Nanobody variants against a bacterial GIY-YIG domain-containing protein

Target, a bacterial GIY-YIG domain-containing protein: MATKRNSRRFSVYVIELDRKVLEENKFREANPEHKPEKPCVYVGMTSRSPEKRFEQHLSGYKASKYPKRYGVRLRPRLFTRYNPMTYEEAQRQERHLAEKLRKRGYAVWQK

Starting binder, a 113-residue nanobody (VHH): DVQLQASGGGSVQAGGSLRLSCVASQNLDNFYHMGWYRQVPGSQRERVALISSDRTFYAGSVEGRFTISRDNAKNSIYLQMNNLKPEDSAVYYCRAVGENSYWGQGTQVTVSS

The predicted pose of the binder on its target:
């Protein structure tokens, strides 16, 4: 049987990163407008719950380096209102959220 | 490999306090971060508190009542649990996340009304 490929099962999420991530050259170079008082974050999307996706990063399953090494908590107030979405909506929202947070002075990593 | 030994669980009346301990077999600076999780039968483990070299973080349901701390000289982290509630009853696990992720064995916390 065919599955629902465009169902509203996708979420964006924001993980706060330990500020030690600023010791990574590539992270700093991606964030020249970071304001020192603003958090460092990772922005992603998932077909899982944000909580389960964060656990996947920590355990190494399809993990990104920075959320694995530096991930400390989800920031639900930054993302909950957008979920759930279709795949394409989540892709657009992921980019938009990353851009918005950078404009607010956050240091952001996205994939 | 890495071993984590959790202890300090027990039974207590609502409003009481307990202190959990977790001893690692390595220096804590070898890990990116450590934390405490809890699990009620039939549910997934939930993150309660996390400590890195720089910061501490808590689940909203325990903020203000629980305090995570570390003592590098003893290779240990702790969870001070104050003003305990029946919903805090669970098996508590410590975790260390480095290149690999490690779990301690559970310690039961039971809070009676």
């Amino acid at each position: 049987m065919a599955t629902k490929r465009n169902s509203r099962r996708f979420s964006v999420y924001v993980i706060e990163l330990d500020r030690k991530v600023l010791e990574e050259n590539k992270f700093r170079e991606a964030n020249p407008e970071h304001k020192p008082e603003k958090p460092c974050v990772y922005v992603g999307m998932t077909s899982r719950s944000p909580e389960k996706r964060f656990e996947q990063h920590l355990s190494g399953y399809k993990a990104s380096k920075y959320p694995k090494r530096y991930g400390v908590r989800l920031r639900p107030r930054l993302f909950t209102r957008y979920n759930p979405m279709t795949y394409e909506e989540a892709q657009r929202q992921e980019r938009h959220l990353a851009e918005k947070l950078r404009k607010r002075g956050y240091a952001v990593w996205q994939k | 490999d890495v071993q984590l030994q959790a202890s300090g669980g027990g039974s207590v009346q609502a409003g009481g306090s307990l202190r959990l301990s977790c001893v690692a077999s390595q220096n804590l600076d070898n890990f990116y971060h450590m934390g405490w999780y809890r699990q009620v039968p039939g549910s997934q483990r939930e993150r309660v508190a996390l400590i890195s070299s720089d910061r501490t973080f808590y689940a909203g349901s325990v903020e203000g009542r629980f305090t995570i701390s570390r003592d590098n000289a003893k290779n240990s982290i702790y969870l001070q649990m104050n003003n305990l509630k029946p919903e805090d009853s669970a098996v508590y696990y410590c975790r260390a996340v480095g290149e690999n992720s490690y779990w301690g064995q559970g310690t039961q916390v039971t809070v009676s009304s």

The site on the target combines helical residues, including Arg19, Lys20, Glu55, Leu58, Lys68 and Arg69, with strand residues such as Val72 and Arg73 and the loop residues Asp18 and Gly71. The nanobody meets it with its binding loops, CDR1, CDR2 and CDR3, and with part of its framework. Numbering is sequential along each chain and follows no antibody scheme.

All structures and binding effects here are computed predictions, not laboratory measurements. Each variant makes one replacement in the baseline, the best binder so far, and is compared with it.

Our calculations indicate that Gly98→Gln disfavors complex formation. In the baseline this CDR3 glycine only grazes target Lys68, and with glutamine the binder cannot be placed reliably on the target. Glycine allows backbone shapes that other residues resist, so the loop may depend on that freedom. Gly98 stays.

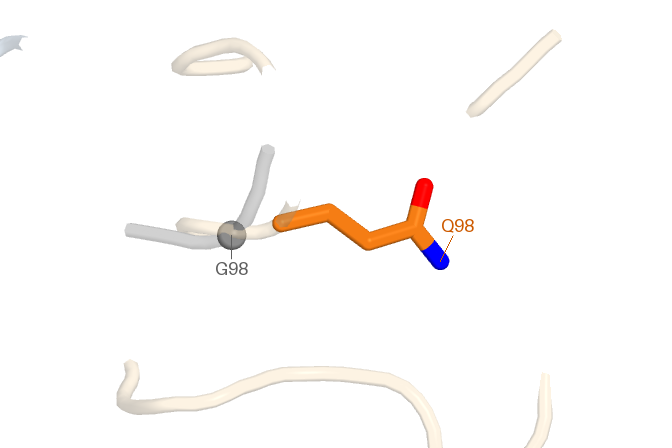
Gly98→Gln, with the old residue in gray and the new in orange; target residues, blue in close-ups, are too distant to be drawn here. In every panel, a dashed line is a polar contact in that particular model; the text counts only contacts that most of the models share.

Asp54→Tyr, applied to CDR2, is predicted to yield a looser binder. The aspartate has no consistent partner on the target in this baseline, and the variant gives no dependable model of the complex. The contacts therefore leave the loss unexplained, and Asp54 is kept.

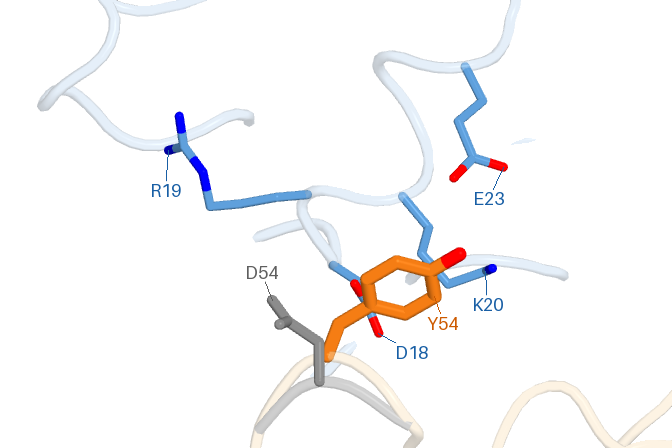
Asp54→Tyr, with the variant laid onto the baseline's pose, beside target Asp18, Arg19, Lys20 and Glu23.

The Ser52→Lys change badly hurts predicted binding. The small hydroxyl of Ser52, in CDR2, hydrogen-bonds to target Asp18, whereas the lysine variant has no clear binding arrangement. Lysine could in principle pair with an aspartate, but it is probably too long for the space the serine occupies.

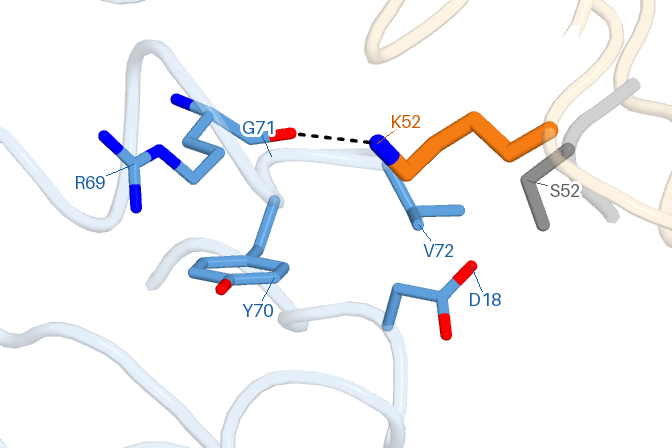
Ser52→Lys, shown with target Asp18, Arg69, Tyr70, Gly71 and Val72.

Carrying Tyr32→Val, the binder is expected to attach much less firmly. This CDR1 tyrosine lies against target Arg69 and hydrogen-bonds to it. With valine, the binder's placement becomes uncertain. A short, branched side chain offers arginine neither a flat ring nor a polar group, which likely accounts for the loss.

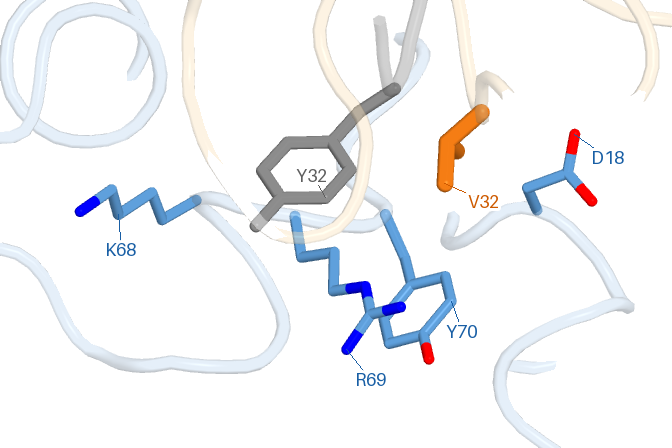
Tyr32→Val, shown with target Asp18, Lys68, Arg69 and Tyr70.

The predicted outcome for Phe57→Arg, relative to the baseline, is a large loss. The CDR2 phenylalanine rests on target Val72 and Arg73, and no trustworthy complex emerges once it is replaced. Arginine plausibly fits poorly because it gives up a nonpolar ring beside the valine and brings positive charge toward another arginine.

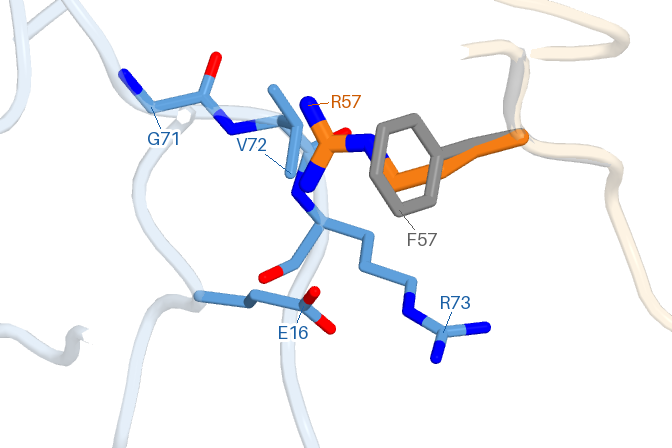
Phe57→Arg, with the variant laid onto the baseline's pose, beside target Glu16, Gly71, Val72 and Arg73.

Our calculations indicate that Arg55→Asn favors complex formation. Arg55, in CDR2, presses against target Arg19, putting like charges close together. Asparagine instead sits against target Asp18 and hydrogen-bonds to it. The gain may come from relieving the repulsion, from the new bond, or from both. This variant becomes the baseline.

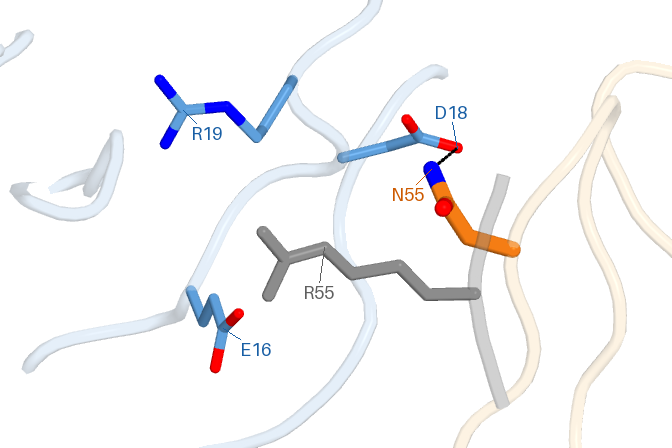
Arg55→Asn, shown with target Glu16, Asp18 and Arg19.

Glu99→Trp, applied to this baseline, is predicted to yield a far looser binder. Glu99, in CDR3, makes a backbone hydrogen bond to target Lys68, while the tryptophan variant finds no convincing placement. Tryptophan has the same backbone atoms, so the likelier causes are its bulk or the loss of negative charge near the target's lysine.

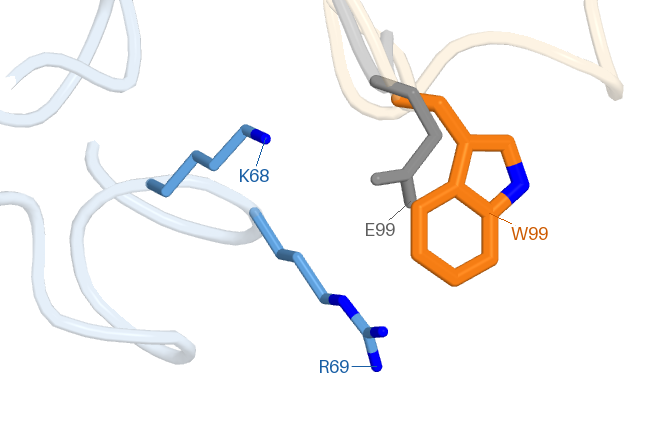
Glu99→Trp, shown with target Lys68 and Arg69.

The Ser53→Asp change hurts modelled binding. Ser53, in CDR2, only brushes target Lys20, whereas aspartate lies against that lysine and forms a salt bridge with it. Binder Tyr37 and Arg47 also gain contacts with target Glu55. These apparent gains do not explain the result, though the cost of stripping water from a charged group can outweigh a salt bridge.

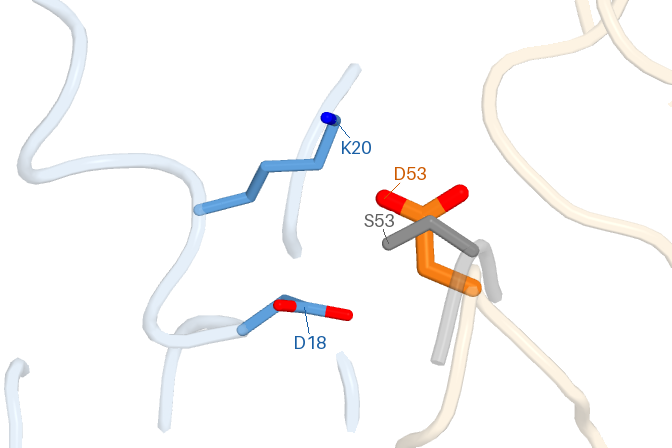
Ser53→Asp, shown with target Asp18 and Lys20.

With Arg95→Glu, the binder is expected to hold the target less firmly. Arg95, in CDR3, forms a salt bridge with target Glu55; glutamate loses it and only skims target Leu58. The binder shifts, gaining contacts with target Tyr70, Leu58 and Val72 through other residues, while its Phe57 leaves Val72 and its Glu99 loses the bond to target Lys68. Turning an attractive charge pair into a repulsive one probably drives the rearrangement.

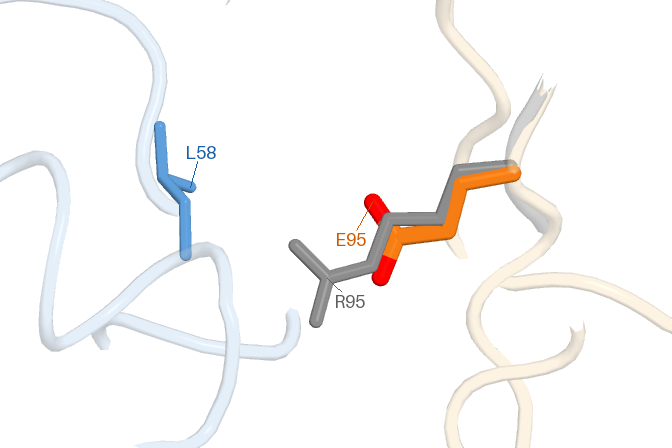
Arg95→Glu, with the baseline binder laid onto the variant's pose, beside target Leu58.

For Ser53→Pro, the computed outcome against the baseline is a loss. Proline settles against target Lys20, which serine hardly reaches. Binder Arg47 also gains contact with target Leu58, and binder Asp54 meets target Asp18 with a backbone hydrogen bond. Again the added contacts do not account for the result. Since aspartate also fares worse, this position may prefer a small, neutral residue that leaves the backbone unconstrained.

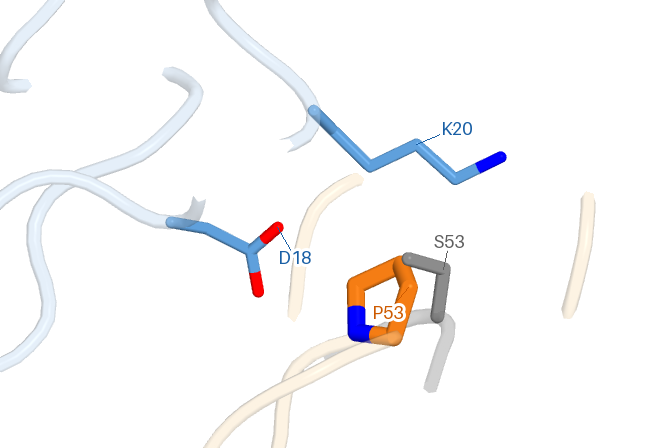
Ser53→Pro, shown with target Asp18 and Lys20.

Our calculations indicate that Phe57→Met makes complex formation less favorable. Phenylalanine covers both target Val72 and Arg73, but methionine keeps only Arg73. New contacts from binder His33 to target Leu58, and from binder Tyr37 and Arg47 to target Glu55, do not make up the difference. Together with the arginine variant, this suggests that a ring suits position 57 better than a flexible chain.

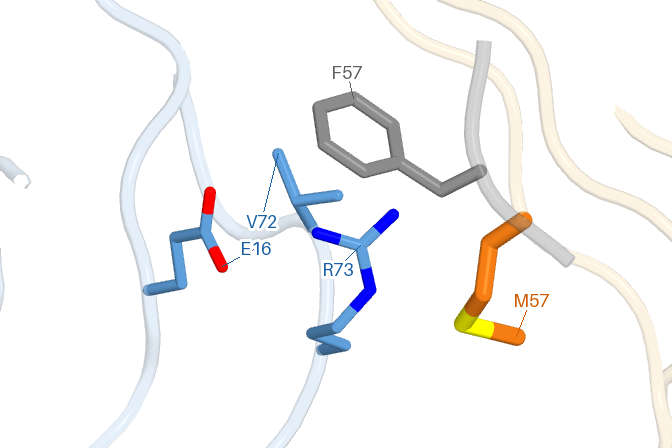
Phe57→Met, shown with target Glu16, Val72 and Arg73.

Glu99→Asp yields a binder predicted to be about equivalent to the baseline. The shorter acid preserves both the backbone hydrogen bond to target Lys68 and the negative charge. Set beside the tryptophan result, this suggests that charge or modest size matters more here than exact reach. The baseline keeps Glu99.

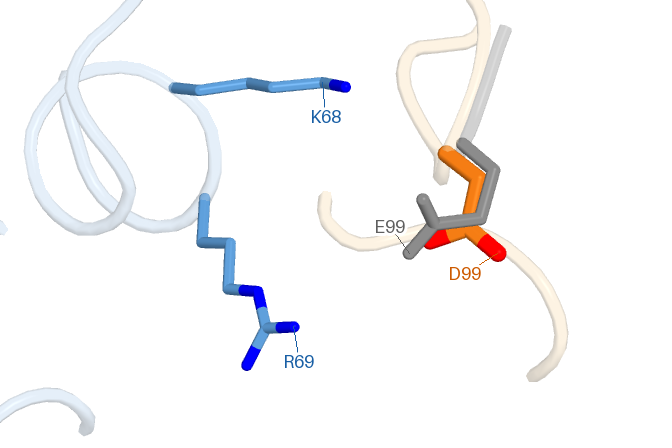
Glu99→Asp, shown with target Lys68 and Arg69.

The Thr56→Glu change helps predicted binding. Neither residue at this CDR2 position makes lasting contact with the target, so direct contacts offer no explanation. An added negative charge may complement the site's many lysines and arginines from a distance, or it may influence the loop's shape. Glu56 joins Asn55 in the baseline.

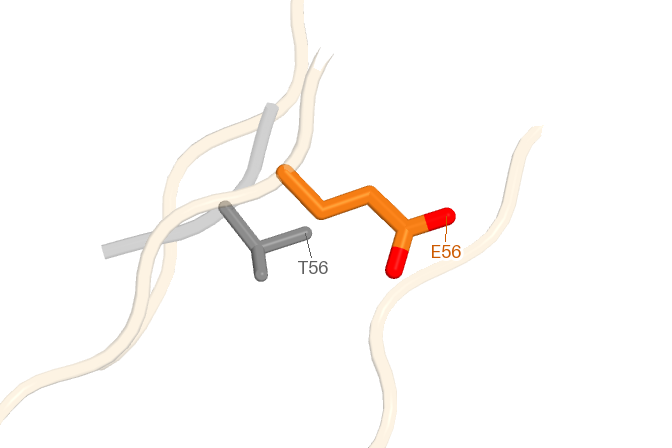
Thr56→Glu, with no target residue near enough to be drawn.

Carrying Ser101→Ala, the binder is expected to attach far less firmly. Ser101, in CDR3, lightly touches target Leu58 and Ser59, and alanine has no persistent contact at all. So small a difference hardly explains so large a loss. The hydroxyl, which is all that alanine lacks, may help hold CDR3 in shape.

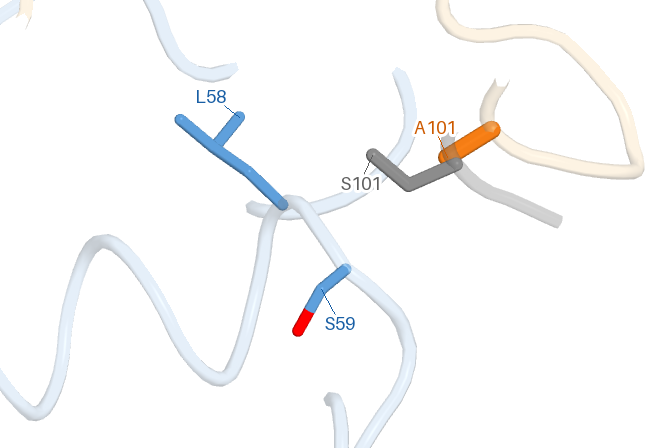
Ser101→Ala, shown with target Leu58 and Ser59.

Compared with the baseline, the modelled outcome for Leu50→Val is a large loss. Leu50, in CDR2, sits against target Val72 in a nonpolar contact. Valine is also hydrophobic but is a carbon shorter and scarcely reaches that residue. Its shorter reach, or its branching next to the backbone, may spoil the local fit.

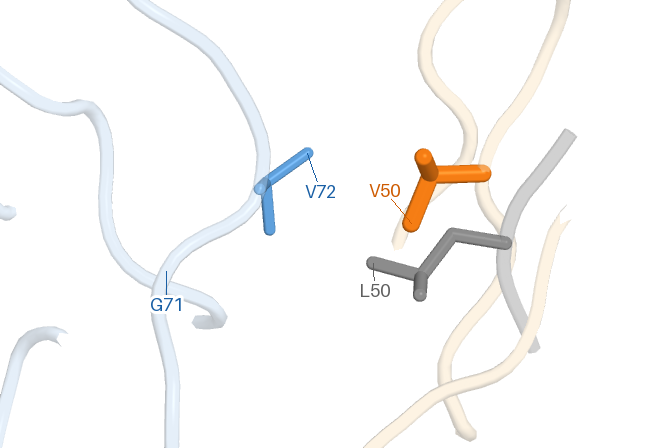
Leu50→Val, shown with target Gly71 and Val72.

Our calculations indicate that Phe57→Tyr favors formation of the complex. In the current baseline, the phenylalanine ring lies against target Asp18 and Val72. Tyrosine keeps that packing and adds hydrogen bonds to Asp18 and to the backbone of target Arg19. Nearby, binder Tyr58 gains a backbone hydrogen bond to target Arg73, while binder Leu50 loses its packing against Val72. The benefit likely comes from keeping the ring while supplying a hydroxyl to polar neighbors. Tyr57 is carried forward.

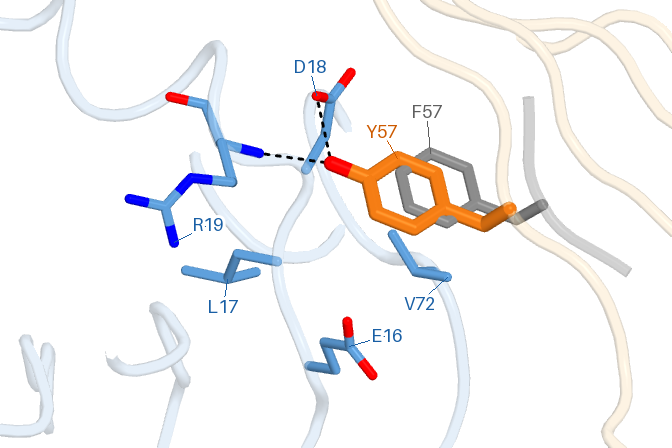
Phe57→Tyr, shown with target Glu16, Leu17, Asp18, Arg19 and Val72.

Asn55→Gln, applied to the new baseline, is predicted to yield a much looser binder. Asparagine hydrogen-bonds to target Asp18, but glutamine makes only glancing contact, and binder Arg95 also comes away from target Leu58. Both side chains end in an amide, so the extra methylene probably carries that group out of bonding position. The long arginine originally here also lacks this bond.

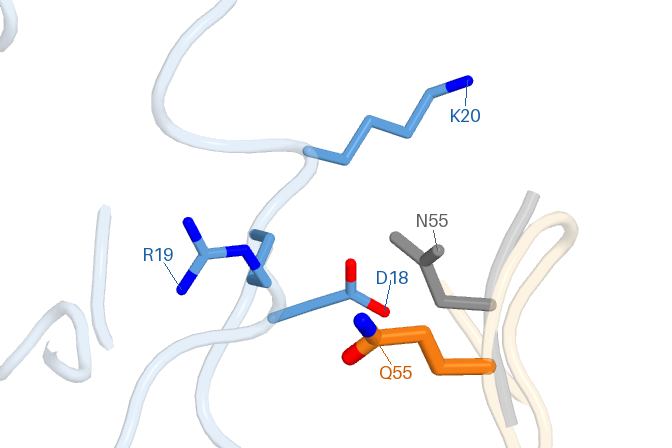
Asn55→Gln, shown with target Asp18, Arg19 and Lys20.

The Val97→Gln change sharply hurts computed binding. Val97, in CDR3, just reaches target Leu58 and Lys68, while glutamine presses on target Leu58 and Ser59. Other binder residues gain contacts with target Glu55 and Leu58. However, binder Arg47 loses its hydrogen bond to the backbone of target Val72, and binder Asp54 parts from both its salt-bridge partner, target Lys20, and the like-charged target Glu23. The longer side chain may tighten one side of the interface at the other's expense.

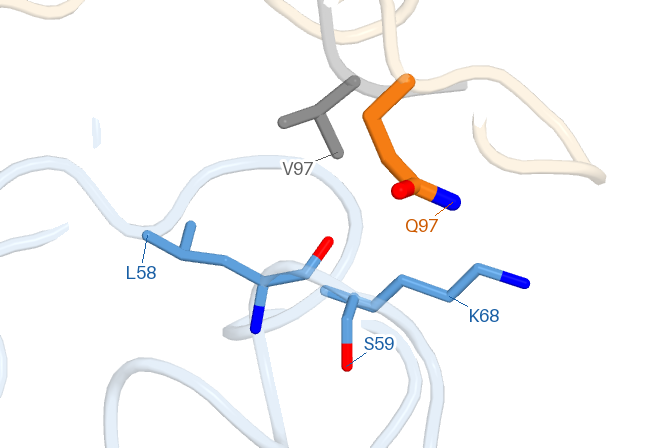
Val97→Gln, shown with target Leu58, Ser59 and Lys68.

With Ser52→Tyr, the binder is expected to hold the target much less firmly. The serine's hydrogen bond to target Asp18 gives way to packing against target Asp18, Tyr70 and Val72 and hydrogen bonds to the target backbone at Tyr70 and Gly71. Binder Tyr57 loses its bond to target Arg19, and binder Asp54 moves away from target Glu23. As with lysine, a large residue here seems to disrupt the fit around Asp18. Ser52 stays.

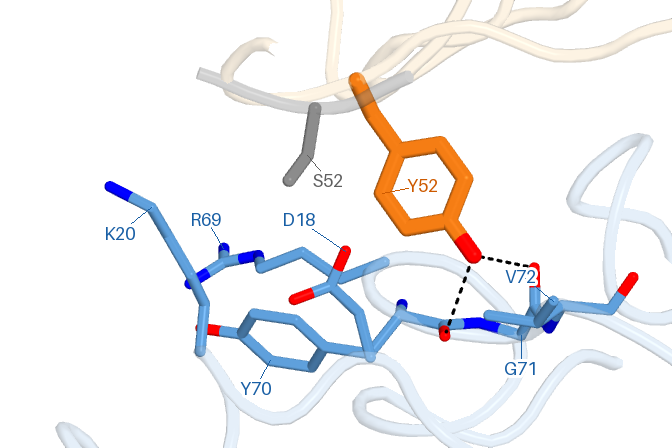
Ser52→Tyr, shown with target Asp18, Lys20, Arg69, Tyr70, Gly71 and Val72.

The best design overall carries Arg55→Asn, Thr56→Glu and Phe57→Tyr, all in CDR2, and is predicted to bind far better than the starting nanobody.

Final sequence: DVQLQASGGGSVQAGGSLRLSCVASQNLDNFYHMGWYRQVPGSQRERVALISSDNEYYAGSVEGRFTISRDNAKNSIYLQMNNLKPEDSAVYYCRAVGENSYWGQGTQVTVSS

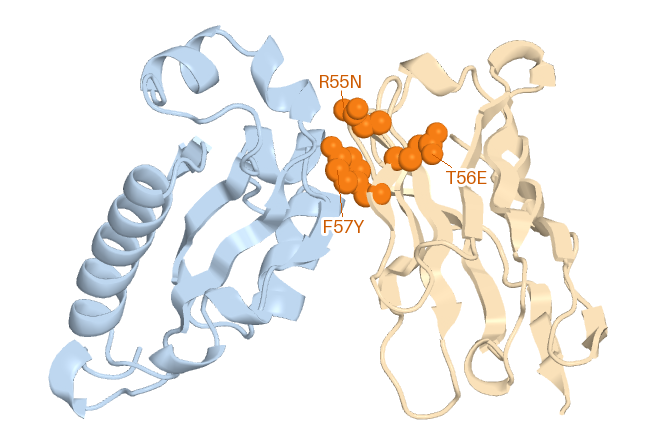
The whole final complex, with the target in pale blue, the binder in pale orange and the side chains that differ from the start as orange spheres.

The predictions favor a binder whose CDR2 surrounds target Asp18 with well-placed hydrogen-bonding groups: a small serine at 52, a short amide at 55 and a tyrosine at 57, whose ring also covers target Val72. Beside them, binder Ser53 and Asp54 engage target Lys20 in the final model, and the backbone of binder Tyr58 bonds to target Arg73. Glutamate is preferred to threonine at 56, and leucine to valine at 50, although neither is among the final model's main contacts.

Beyond CDR2, the favored binder keeps Tyr32 against target Arg69, a positive Arg95 paired with target Glu55, and an acidic residue of either length at 99 beside target Lys68. Its His33 and Arg47 hydrogen-bond to the target's backbone, though no variant tests them. It also retains Val97, Gly98 and Ser101, which appear to matter more than their light contacts suggest.

The predictions argue against large side chains at binder positions 52 and 99, longer ones at 55 and 97, arginine at 55 or 57, a reversed charge at 95, and removal of the ring at 32 or 57. Extra contacts alone are a poor guide, since several variants gain them and still rank lower. On this target, the additions that improve predicted binding leave the existing bond from Ser52 to target Asp18 in place and build around it.